# Nanobody substitutions against a DnaA helix-turn-helix domain

The starting design is a 118-residue nanobody set against a largely helical target, the helix-turn-helix region of Pedobacter DnaA. All structures and binding effects here are computed, not measured.

Target sequence: MKNIKEYKSIKTYTADLQLSRLELITDFVVYEYKIDRAELFSRTRKRVISEARRKIAFLGRMFYNISGDIIAKYLHVNNEWICQLIYTAWDYVSVDKEYYEEIQKLMVKLQMYHNVTLKPLI

Starting nanobody: QVQLVESGGGLVQAGGSLRLSCVVSGSTAGAKMMGWYRQAPGKQRELVAAIFKGGLTLYVDSVKGRFTISKDNAKKTVYLQMNSLKPEDTADYFCNLELGKSFDDDVWGQGTQVTVSS

Here is the predicted structure of the unmutated complex.
């Protein structure tokens, strides 16, 4: 377990990069679903906003392996809520074909967005 | 204590194939997902493929159609079959087990290097 910190992507500057990746995902989700960006960080429980938060958390975890602690601080929610969002998304992907297909489409689009927006480090 | 050990990496020519294995020691009770990630020099670690508890699979676009993730529950092993390899697939490949019971509750292996020569 502690050897996970030997992977260079986990060192201190990965926190800054993880936040940058969350901003990229947020911009993508806001555009894709026509979400009011400010509502993502509010206390609203509107279904469309809750689903957007779930997608941001899940994509951040799956695509970039962003820590749940950073996601929780980013979205202004507690750690238990982030765990529930991510767990629920995993369950949905495992049993709900429509949700699985939606996530697959989002992954493809996010990868294209990533490739256009971010340059590899040299 | 859960541990993951990857194997099957190596040097291969473009167009070739490799099969990576990830053997899990310890309990996998409650595991939600197993995945393969890769990290090229100077780049961030990225998802390659995932297999969920229910058997559904997910692939990043750059490997879809070329890579296949699968599992053997009896051997507690997850595989990544990599076909039609390209130089851009060169990276350290890591296995990940997502337990999903508590905050940041995942396990990583040490990695296995894949080098694809042109």
């Amino acid at each position: 377990m502690k050897n996970i910190k030997e992977y260079k992507s986990i060192k201190t500057y990965t926190a800054d990069l993880q936040l940058s990746r969350l901003e990229l995902i947020t911009d993508f989700v806001v555009y894709e679903y026509k979400i009011d960006r400010a509502e993502l960080f509010s206390r609203t429980r509107k279904r469309v906003i809750s689903e957007a938060r779930r997608k941001i958390a899940f994509l951040g975890r799956m695509f970039y392996n962003i820590s749940g602690d950073i996601i929780a601080k980013y979205l202004h929610v507690n750690n238990e809520w982030i765990c529930q969002l991510i767990y629920t998304a995993w369950d949905y992907v495992s049993v709900d074909k429509e949700y699985y297909e939606e996530i697959q489409k989002l992954m493809v689009k996010l990868q294209m967005y990533h490739n256009v927006t971010l340059k590899p480090l040299i | 204590q859960v541990q993951l050990v990857e194997s099957g990496g190596g040097l291969v020519q473009a167009g070739g194939s490799l099969r990576l294995s990830c053997v899990v020691s310890g309990s996998t009770a409650g595991a939600k997902m197993m995945g393969w990630y890769r990290q090229a020099p100077g780049k961030q670690r990225e998802l390659v493929a995932a297999i969920f508890k229910g058997g559904l699979t997910l692939y990043v676009d750059s490997v879809k159609g070329r890579f296949t993730i699968s599992k053997d529950n009896a051997k507690k092993t997850v595989y990544l079959q990599m076909n039609s390899l390209k130089p851009e697939d060169t990276a350290d490949y890591f296995c990940n087990l997502e337990l999903g019971k508590s905050f940041d509750d995942d396990v990583w292996g040490q990695g296995t290097q894949v080098t694809v020569s042109s």

Numbering is sequential along each chain, with no antibody scheme. The binder's CDR2 lies against the target surface running from Trp90 to Met107. CDR3 meets target Arg61 and Tyr87, CDR1 forms a salt bridge with target Asp91, and framework residues reach target Met62 and Asn65. Each round modifies the template, the best design so far, and is compared with it.

## Round 1

Q: Estimate whether p.Phe52Val + p.Glu98Trp improves, impairs or maintains binding.

A: It likely impairs binding severely. Binder Phe52 (CDR2) rests against target Phe58, Met62, Trp90, Val93 and Ser94, while binder Glu98 (CDR3) pairs with target Arg61. The variant has no reliable pose. Losing either the ring or the charge could be responsible.

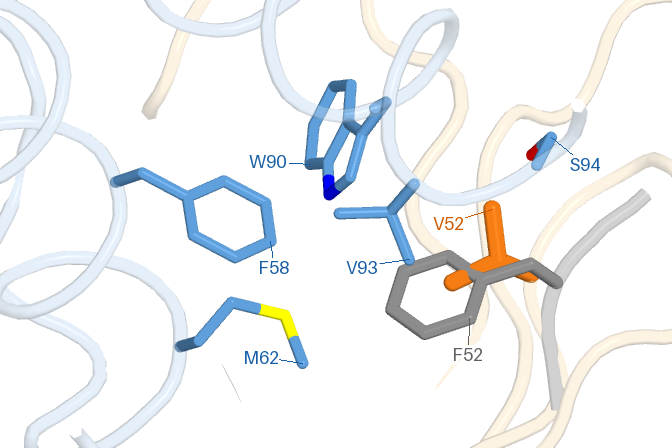
Position 52 in p.Phe52Val near target Phe58, Met62 and Trp90, designs superimposed, with the old side chain gray, the new one orange and target residues blue. In every panel, a dashed line is a polar contact in that particular model; some don't hold up in repeat predictions, and the text doesn't count them.

## Round 2

Q: Predict the effect of p.Gly54Tyr + p.Leu58Phe on complex formation.

A: Little change is predicted, so the template stays. In CDR2, Tyr54 adds packing against target Ser94 and Val95. Binder Phe58 keeps target Gln104 and Met107 but loses Tyr100, and contacts with target Trp90 and Val108 lapse elsewhere. Gains and losses may cancel.

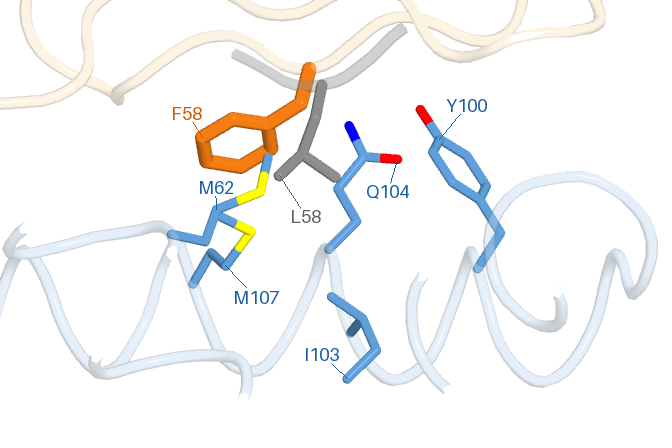
p.Leu58Phe beside target Tyr100, Gln104 and Met107.

## Round 3

Q: Would you expect p.Lys101Pro to destabilise the complex?

A: Yes, it is likely strongly destabilised. Binder Lys101 (CDR3) only grazes target Tyr87, so lost contacts hardly explain why the variant cannot be placed reliably. Proline restricts the backbone, which may not suit the loop in this template.

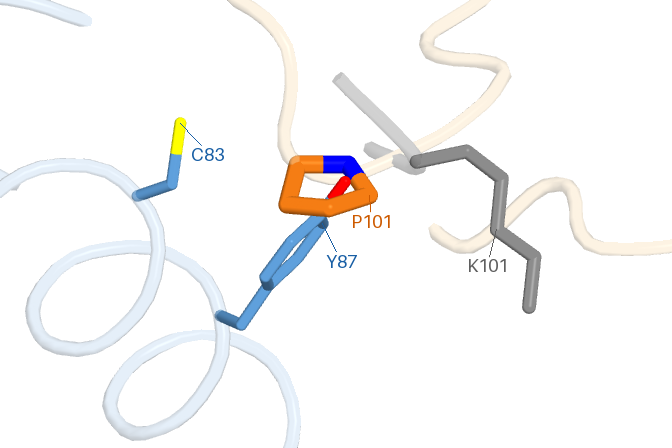
p.Lys101Pro near target Cys83 and Tyr87, designs superimposed.

## Round 4

Q: Does p.Gly54Leu + p.Leu58Ile improve, impair or maintain binding?

A: It likely impairs binding, and the pose becomes uncertain. Binder Gly54 scarcely meets target Ser94, whereas binder Leu58 lies against target Tyr100, Gln104 and Met107. Isoleucine branches closer to the backbone and may fit less well, but neither substitution is isolated.

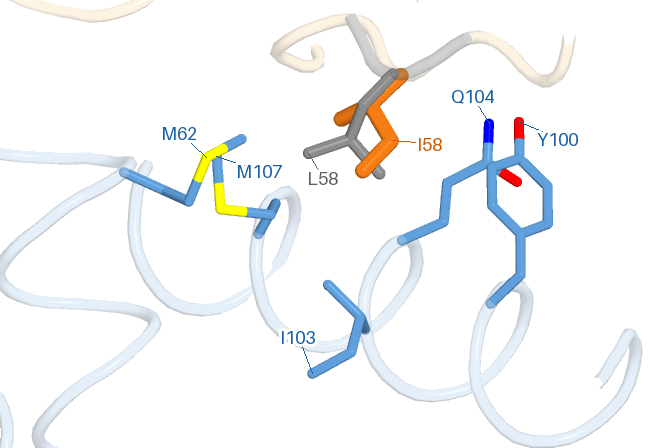
p.Leu58Ile beside target Tyr100, Gln104 and Met107.

## Round 5

Q: Predict how p.Gly100Met affects complex formation.

A: It is predicted to be essentially unaffected, and the template stays. Binder Met100 (CDR3) keeps glycine's backbone hydrogen bond to target Tyr87 and adds packing on Tyr87 and Trp90, while binder Asp61 loses target Val108. There seems to be room here, but little reward for filling it.

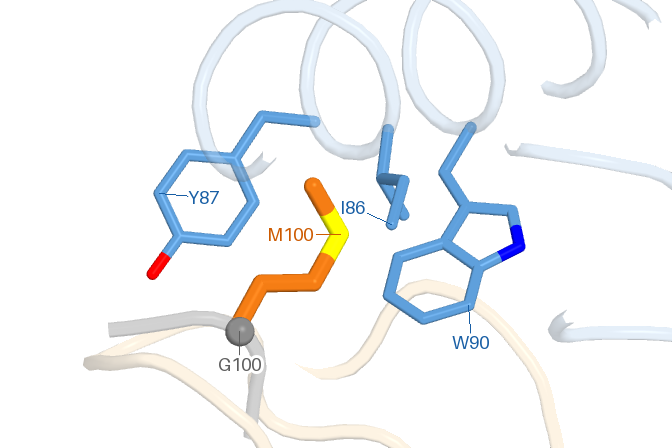
p.Gly100Met beside target Ile86, Tyr87 and Trp90.

## Round 6

Q: Would you expect p.Lys101Ile to destabilise the complex?

A: Yes, it is likely destabilised. No dependable pose emerges, although binder Lys101 has only marginal contact with target Tyr87. As in round 3, the cause may lie in the loop's shape.

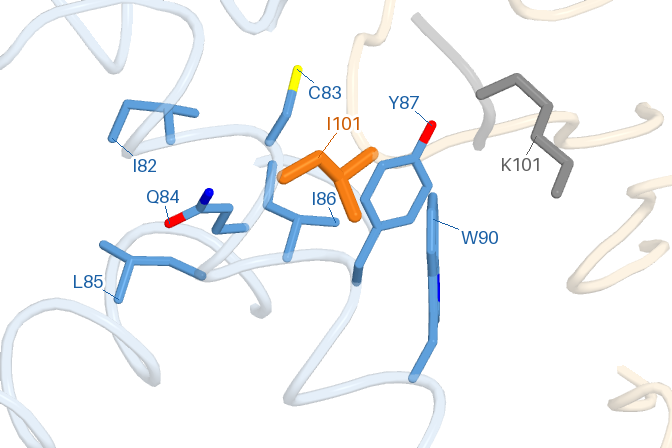
p.Lys101Ile near target Cys83, Ile86 and Tyr87, designs superimposed.

## Round 7

Q: Estimate whether p.Leu56Ser improves, impairs or maintains binding.

A: It likely impairs binding greatly. Binder Leu56 (CDR2) leans on target Tyr100, and the serine variant has no settled pose. Serine is probably too small to cover that aromatic ring.

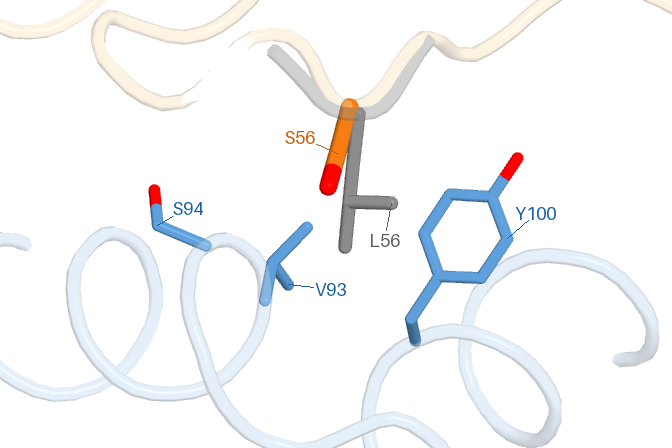
p.Leu56Ser near target Val93, Ser94 and Tyr100, designs superimposed.

## Round 8

Q: Predict the effect of p.Leu56Lys + p.Phe103Trp on complex formation.

A: It is predicted to be strongly disfavoured, with no reliable placement. Lysine brings a charge to the binder position beside target Tyr100. Tryptophan enlarges binder Phe103 (CDR3), which fits against target Gly68, Asp69, Asn79 and Cys83. Either could be at fault.

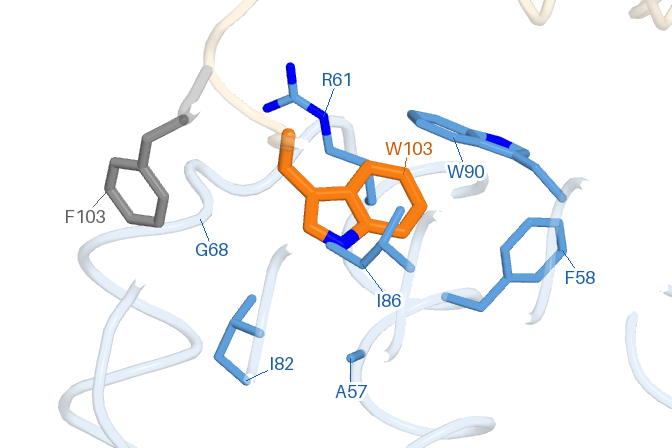
p.Phe103Trp near target Arg61, Gly68 and Ile86, designs superimposed.

## Round 9

Q: Would you expect p.Leu58Trp + p.Ser102Leu to destabilise the complex?

A: Yes, probably severely. The variant lacks a credible pose. Tryptophan may crowd the target helix bearing Tyr100, Gln104 and Met107. Alternatively, leucine may disturb CDR3, where the Ser102 backbone bonds to target Tyr87.

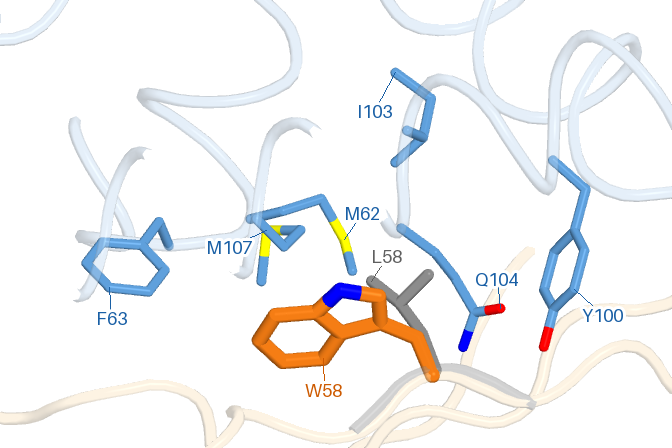
p.Leu58Trp near target Tyr100, Gln104 and Met107, designs superimposed.

## Round 10

Q: Does p.Asp104Tyr improve, impair or maintain binding?

A: It likely impairs binding, leaving the pose in doubt. Binder Asp104 (CDR3) forms a salt bridge with target Arg61, touches Ser67 and hydrogen-bonds to the Gly68 backbone. A bulky, neutral ring probably cannot stand in for that compact carboxylate.

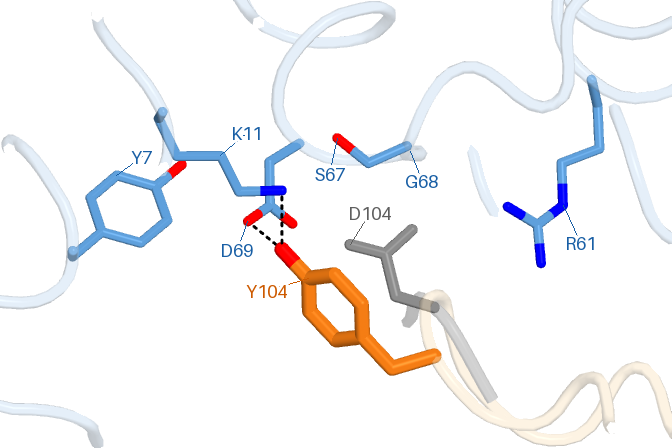
p.Asp104Tyr beside target Arg61, Ser67 and Gly68.

## Round 11

Q: Predict how p.Leu56Asn + p.Thr57Ser affects complex formation.

A: It is predicted to be favoured, and this becomes the template. Binder Asn56 still covers target Tyr100, and its amide adds hydrogen bonds to the backbone of target Val93 and Ser94. Binder Ser57 retains the backbone bond to Tyr100. Elsewhere, binder Gln44 and Phe103 gain hydrogen bonds to target Arg21 and Arg61, respectively. The credit belongs to the pair.

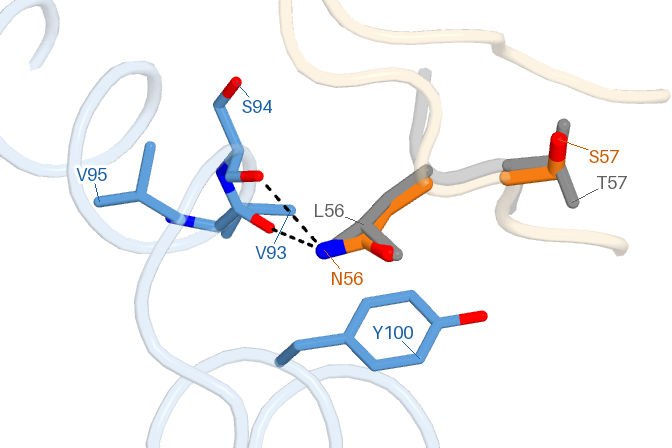
p.Leu56Asn + p.Thr57Ser beside target Val93, Ser94 and Tyr100.

## Round 12

Q: Would you expect p.Asn56Val to destabilise the complex?

A: No, stability likely stays about the same, and Asn56 remains. Valine gives up the hydrogen bonds but packs against target Ser94 and Tyr100, while the contacts of binder Phe52 and Phe103 shift. This suggests that packing can replace the amide's bonds.

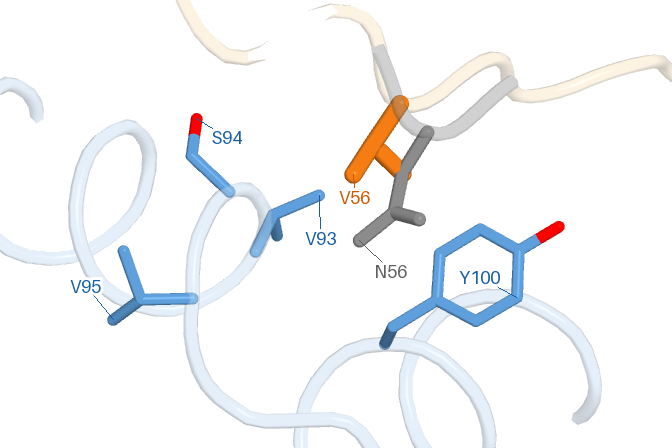
p.Asn56Val beside target Val93, Ser94 and Tyr100.

## Round 13

Q: Estimate whether p.Asp106Ser improves, impairs or maintains binding.

A: It likely improves binding, and Ser106 joins the template. This CDR3 position trades a salt bridge with target Arg61 for a faint contact, which does not explain the gain. With binder Glu98 and Asp104 also near that arginine, removing one acid may ease repulsion.

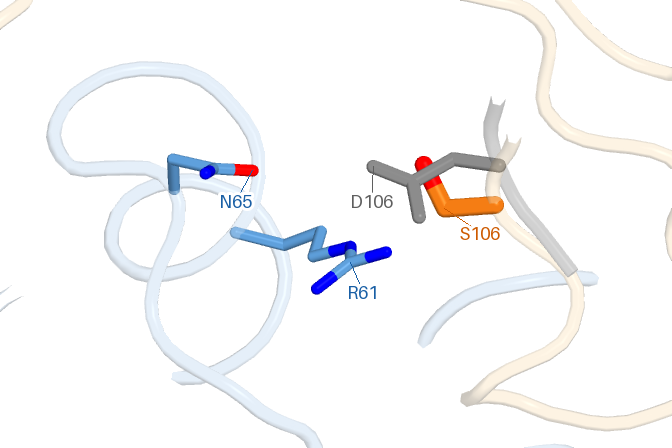
p.Asp106Ser beside target Arg61 and Asn65.

## Round 14

Q: Predict the effect of p.Phe52Ile + p.Asn56Ile on complex formation.

A: It is predicted to be heavily disfavoured. Binder Ile52 keeps target Trp90, Val93 and Ser94 but no longer reaches target Phe58. Binder Ile56 exchanges hydrogen bonds for packing, and other contacts rearrange. Since valine is tolerated at 56, the missing ring at 52 is the likelier, though unproven, cause.

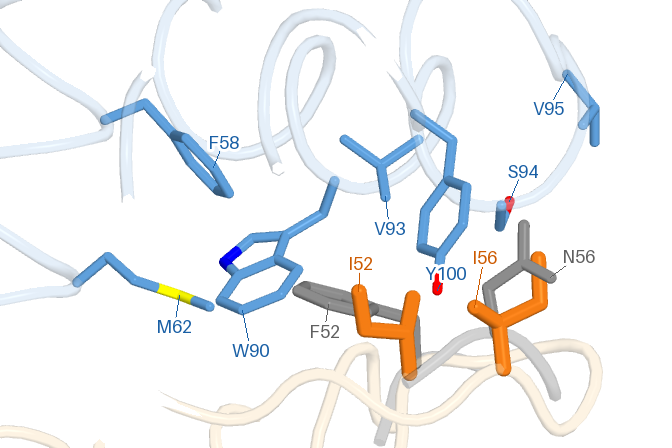
p.Phe52Ile + p.Asn56Ile beside target Phe58, Trp90 and Tyr100.

## Round 15

Q: Would you expect p.Phe52Ile + p.Lys101Thr to destabilise the complex?

A: Yes, a large destabilisation is likely, with no trustworthy pose. The binder again loses its ring against target Phe58 and Trp90. Changing Lys101, at the edge of target Tyr87, may also contribute.

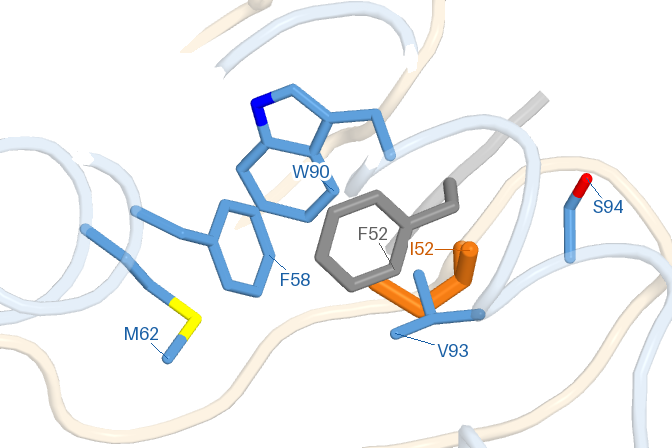
p.Phe52Ile beside target Phe58, Trp90 and Val93.

## Round 16

Q: Does p.Ser102Leu + p.Phe103Trp improve, impair or maintain binding?

A: It likely impairs binding sharply, and placement is unreliable. Binder Ser102 bonds through its backbone to target Tyr87, and binder Phe103 sits against target Gly68 and Cys83. Enlarging both may overfill the site, though neither is tested alone.

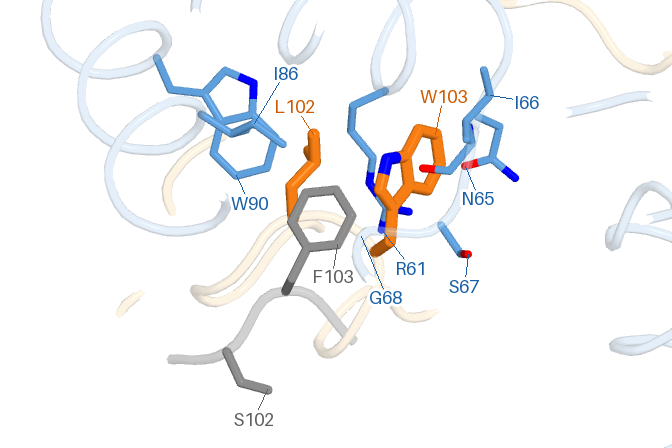
p.Ser102Leu + p.Phe103Trp near target Arg61, Gly68 and Ile86, designs superimposed.

## Round 17

Q: Predict how p.Met33Lys + p.Gly54Thr affects complex formation.

A: It is predicted to be strongly disfavoured, with no convincing pose. Binder Met33 (CDR1) packs against target Met62, where a charge would plausibly be costly to bury. An effect of binder Thr54, near target Ser94, cannot be excluded.

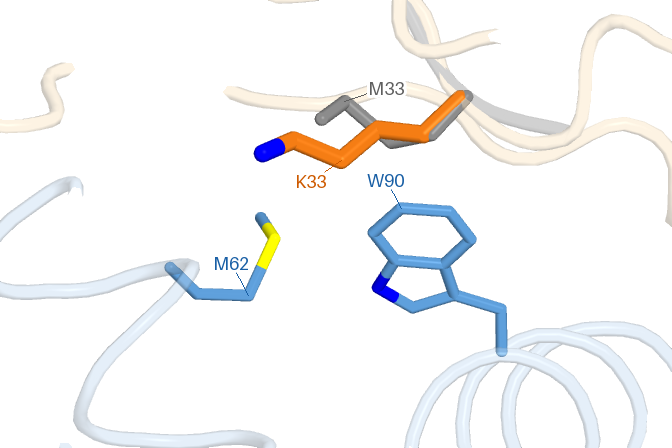
p.Met33Lys near target Met62 and Trp90, designs superimposed.

## Round 18

Q: Would you expect p.Leu99Arg + p.Lys101Pro to destabilise the complex?

A: No, it is likely stabilised, and both substitutions enter the template. Binder Pro101 now nestles against target Cys83, Ile86 and Tyr87, with backbone hydrogen bonds to target Arg61 and Gly68. Binder Arg99 just brushes Tyr87, which leucine did not steadily contact. Binder Ser102 and Phe103 release target Tyr87 and Gly68, while framework Tyr37 and Arg45 gain bonds to target Asn65.

The same proline fares far worse in round 3. Arg99, the intervening substitutions, or both may let CDR3 adopt a shape that accommodates it.

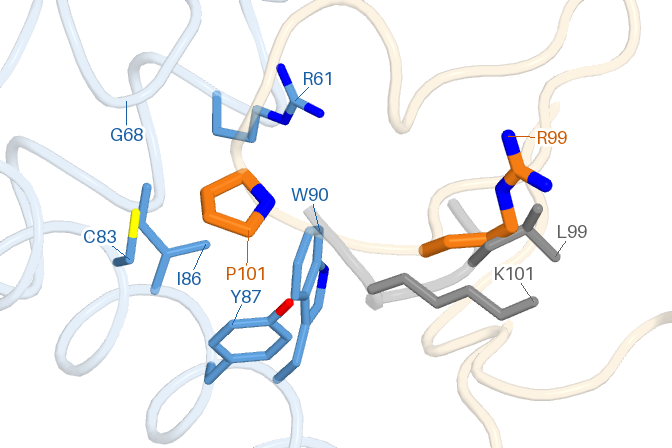
p.Leu99Arg + p.Lys101Pro near target Arg61, Cys83, Ile86 and Tyr87, designs superimposed.

## Round 19

Q: Estimate whether p.Glu98Arg improves, impairs or maintains binding.

A: It likely impairs binding severely. Binder Arg98 still touches target Trp90, but the salt bridge with target Arg61 gives way to two adjacent positive charges, which presumably repel. The framework bonds to target Asn65 and the contact of binder Phe52 with target Met62 also disappear.

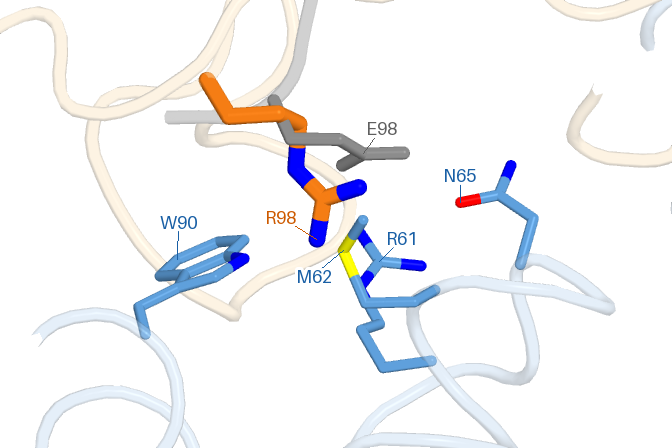
p.Glu98Arg beside target Arg61, Asn65 and Trp90.

## The final design

The best design, from round 18, carries p.Leu56Asn + p.Thr57Ser + p.Leu99Arg + p.Lys101Pro + p.Asp106Ser. It is predicted to bind far better than the starting nanobody, with a confidently modelled interface.

Final sequence: QVQLVESGGGLVQAGGSLRLSCVVSGSTAGAKMMGWYRQAPGKQRELVAAIFKGGNSLYVDSVKGRFTISKDNAKKTVYLQMNSLKPEDTADYFCNLERGPSFDDSVWGQGTQVTVSS

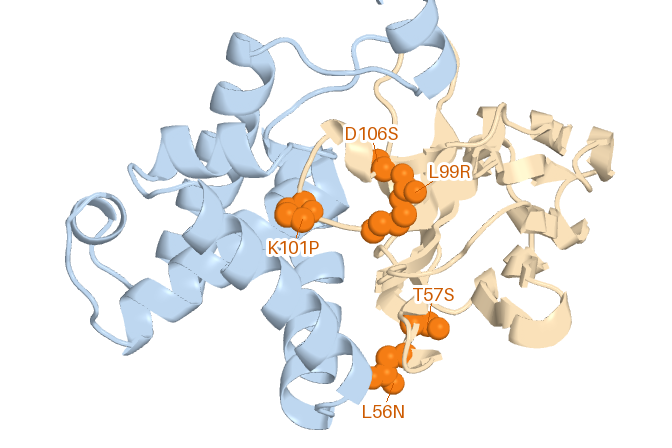
The final complex, with the target pale blue, the binder pale orange and side chains that differ from the start as orange spheres.

## What this target wants from a binder

The predictions favour an acid at binder position 98 facing target Arg61, supported in the final model by hydrogen bonds from the CDR3 backbone and Ser106. They favour keeping Asp104, tested only in the starting design, but prefer neutral serine at 106. Proline at 101 suits the target's Cys83, Ile86 and Tyr87 patch, though only in the later template alongside Arg99.

On the neighbouring nonpolar surface, the models support binder Phe52 against target Phe58, Met62 and Trp90, Met33 against target Met62, and Leu58 along the target's Tyr100 helix. Binder position 56 appears to need a medium-sized neutral side chain covering target Tyr100, with asparagine or valine serving when paired with Ser57. Binder Lys32 keeps its salt bridge with target Asp91, and framework Tyr37, Arg45 and Trp108 surround target Asn65, though these positions are never varied.

The clearest things to avoid are a positive charge at binder position 98, serine at 56 and tyrosine at 104. Aliphatic replacements at 52, lysine at 33 or 56, leucine at 102 and tryptophan at 58 or 103 also accompany large predicted losses, but only in paired substitutions, so their individual costs remain uncertain.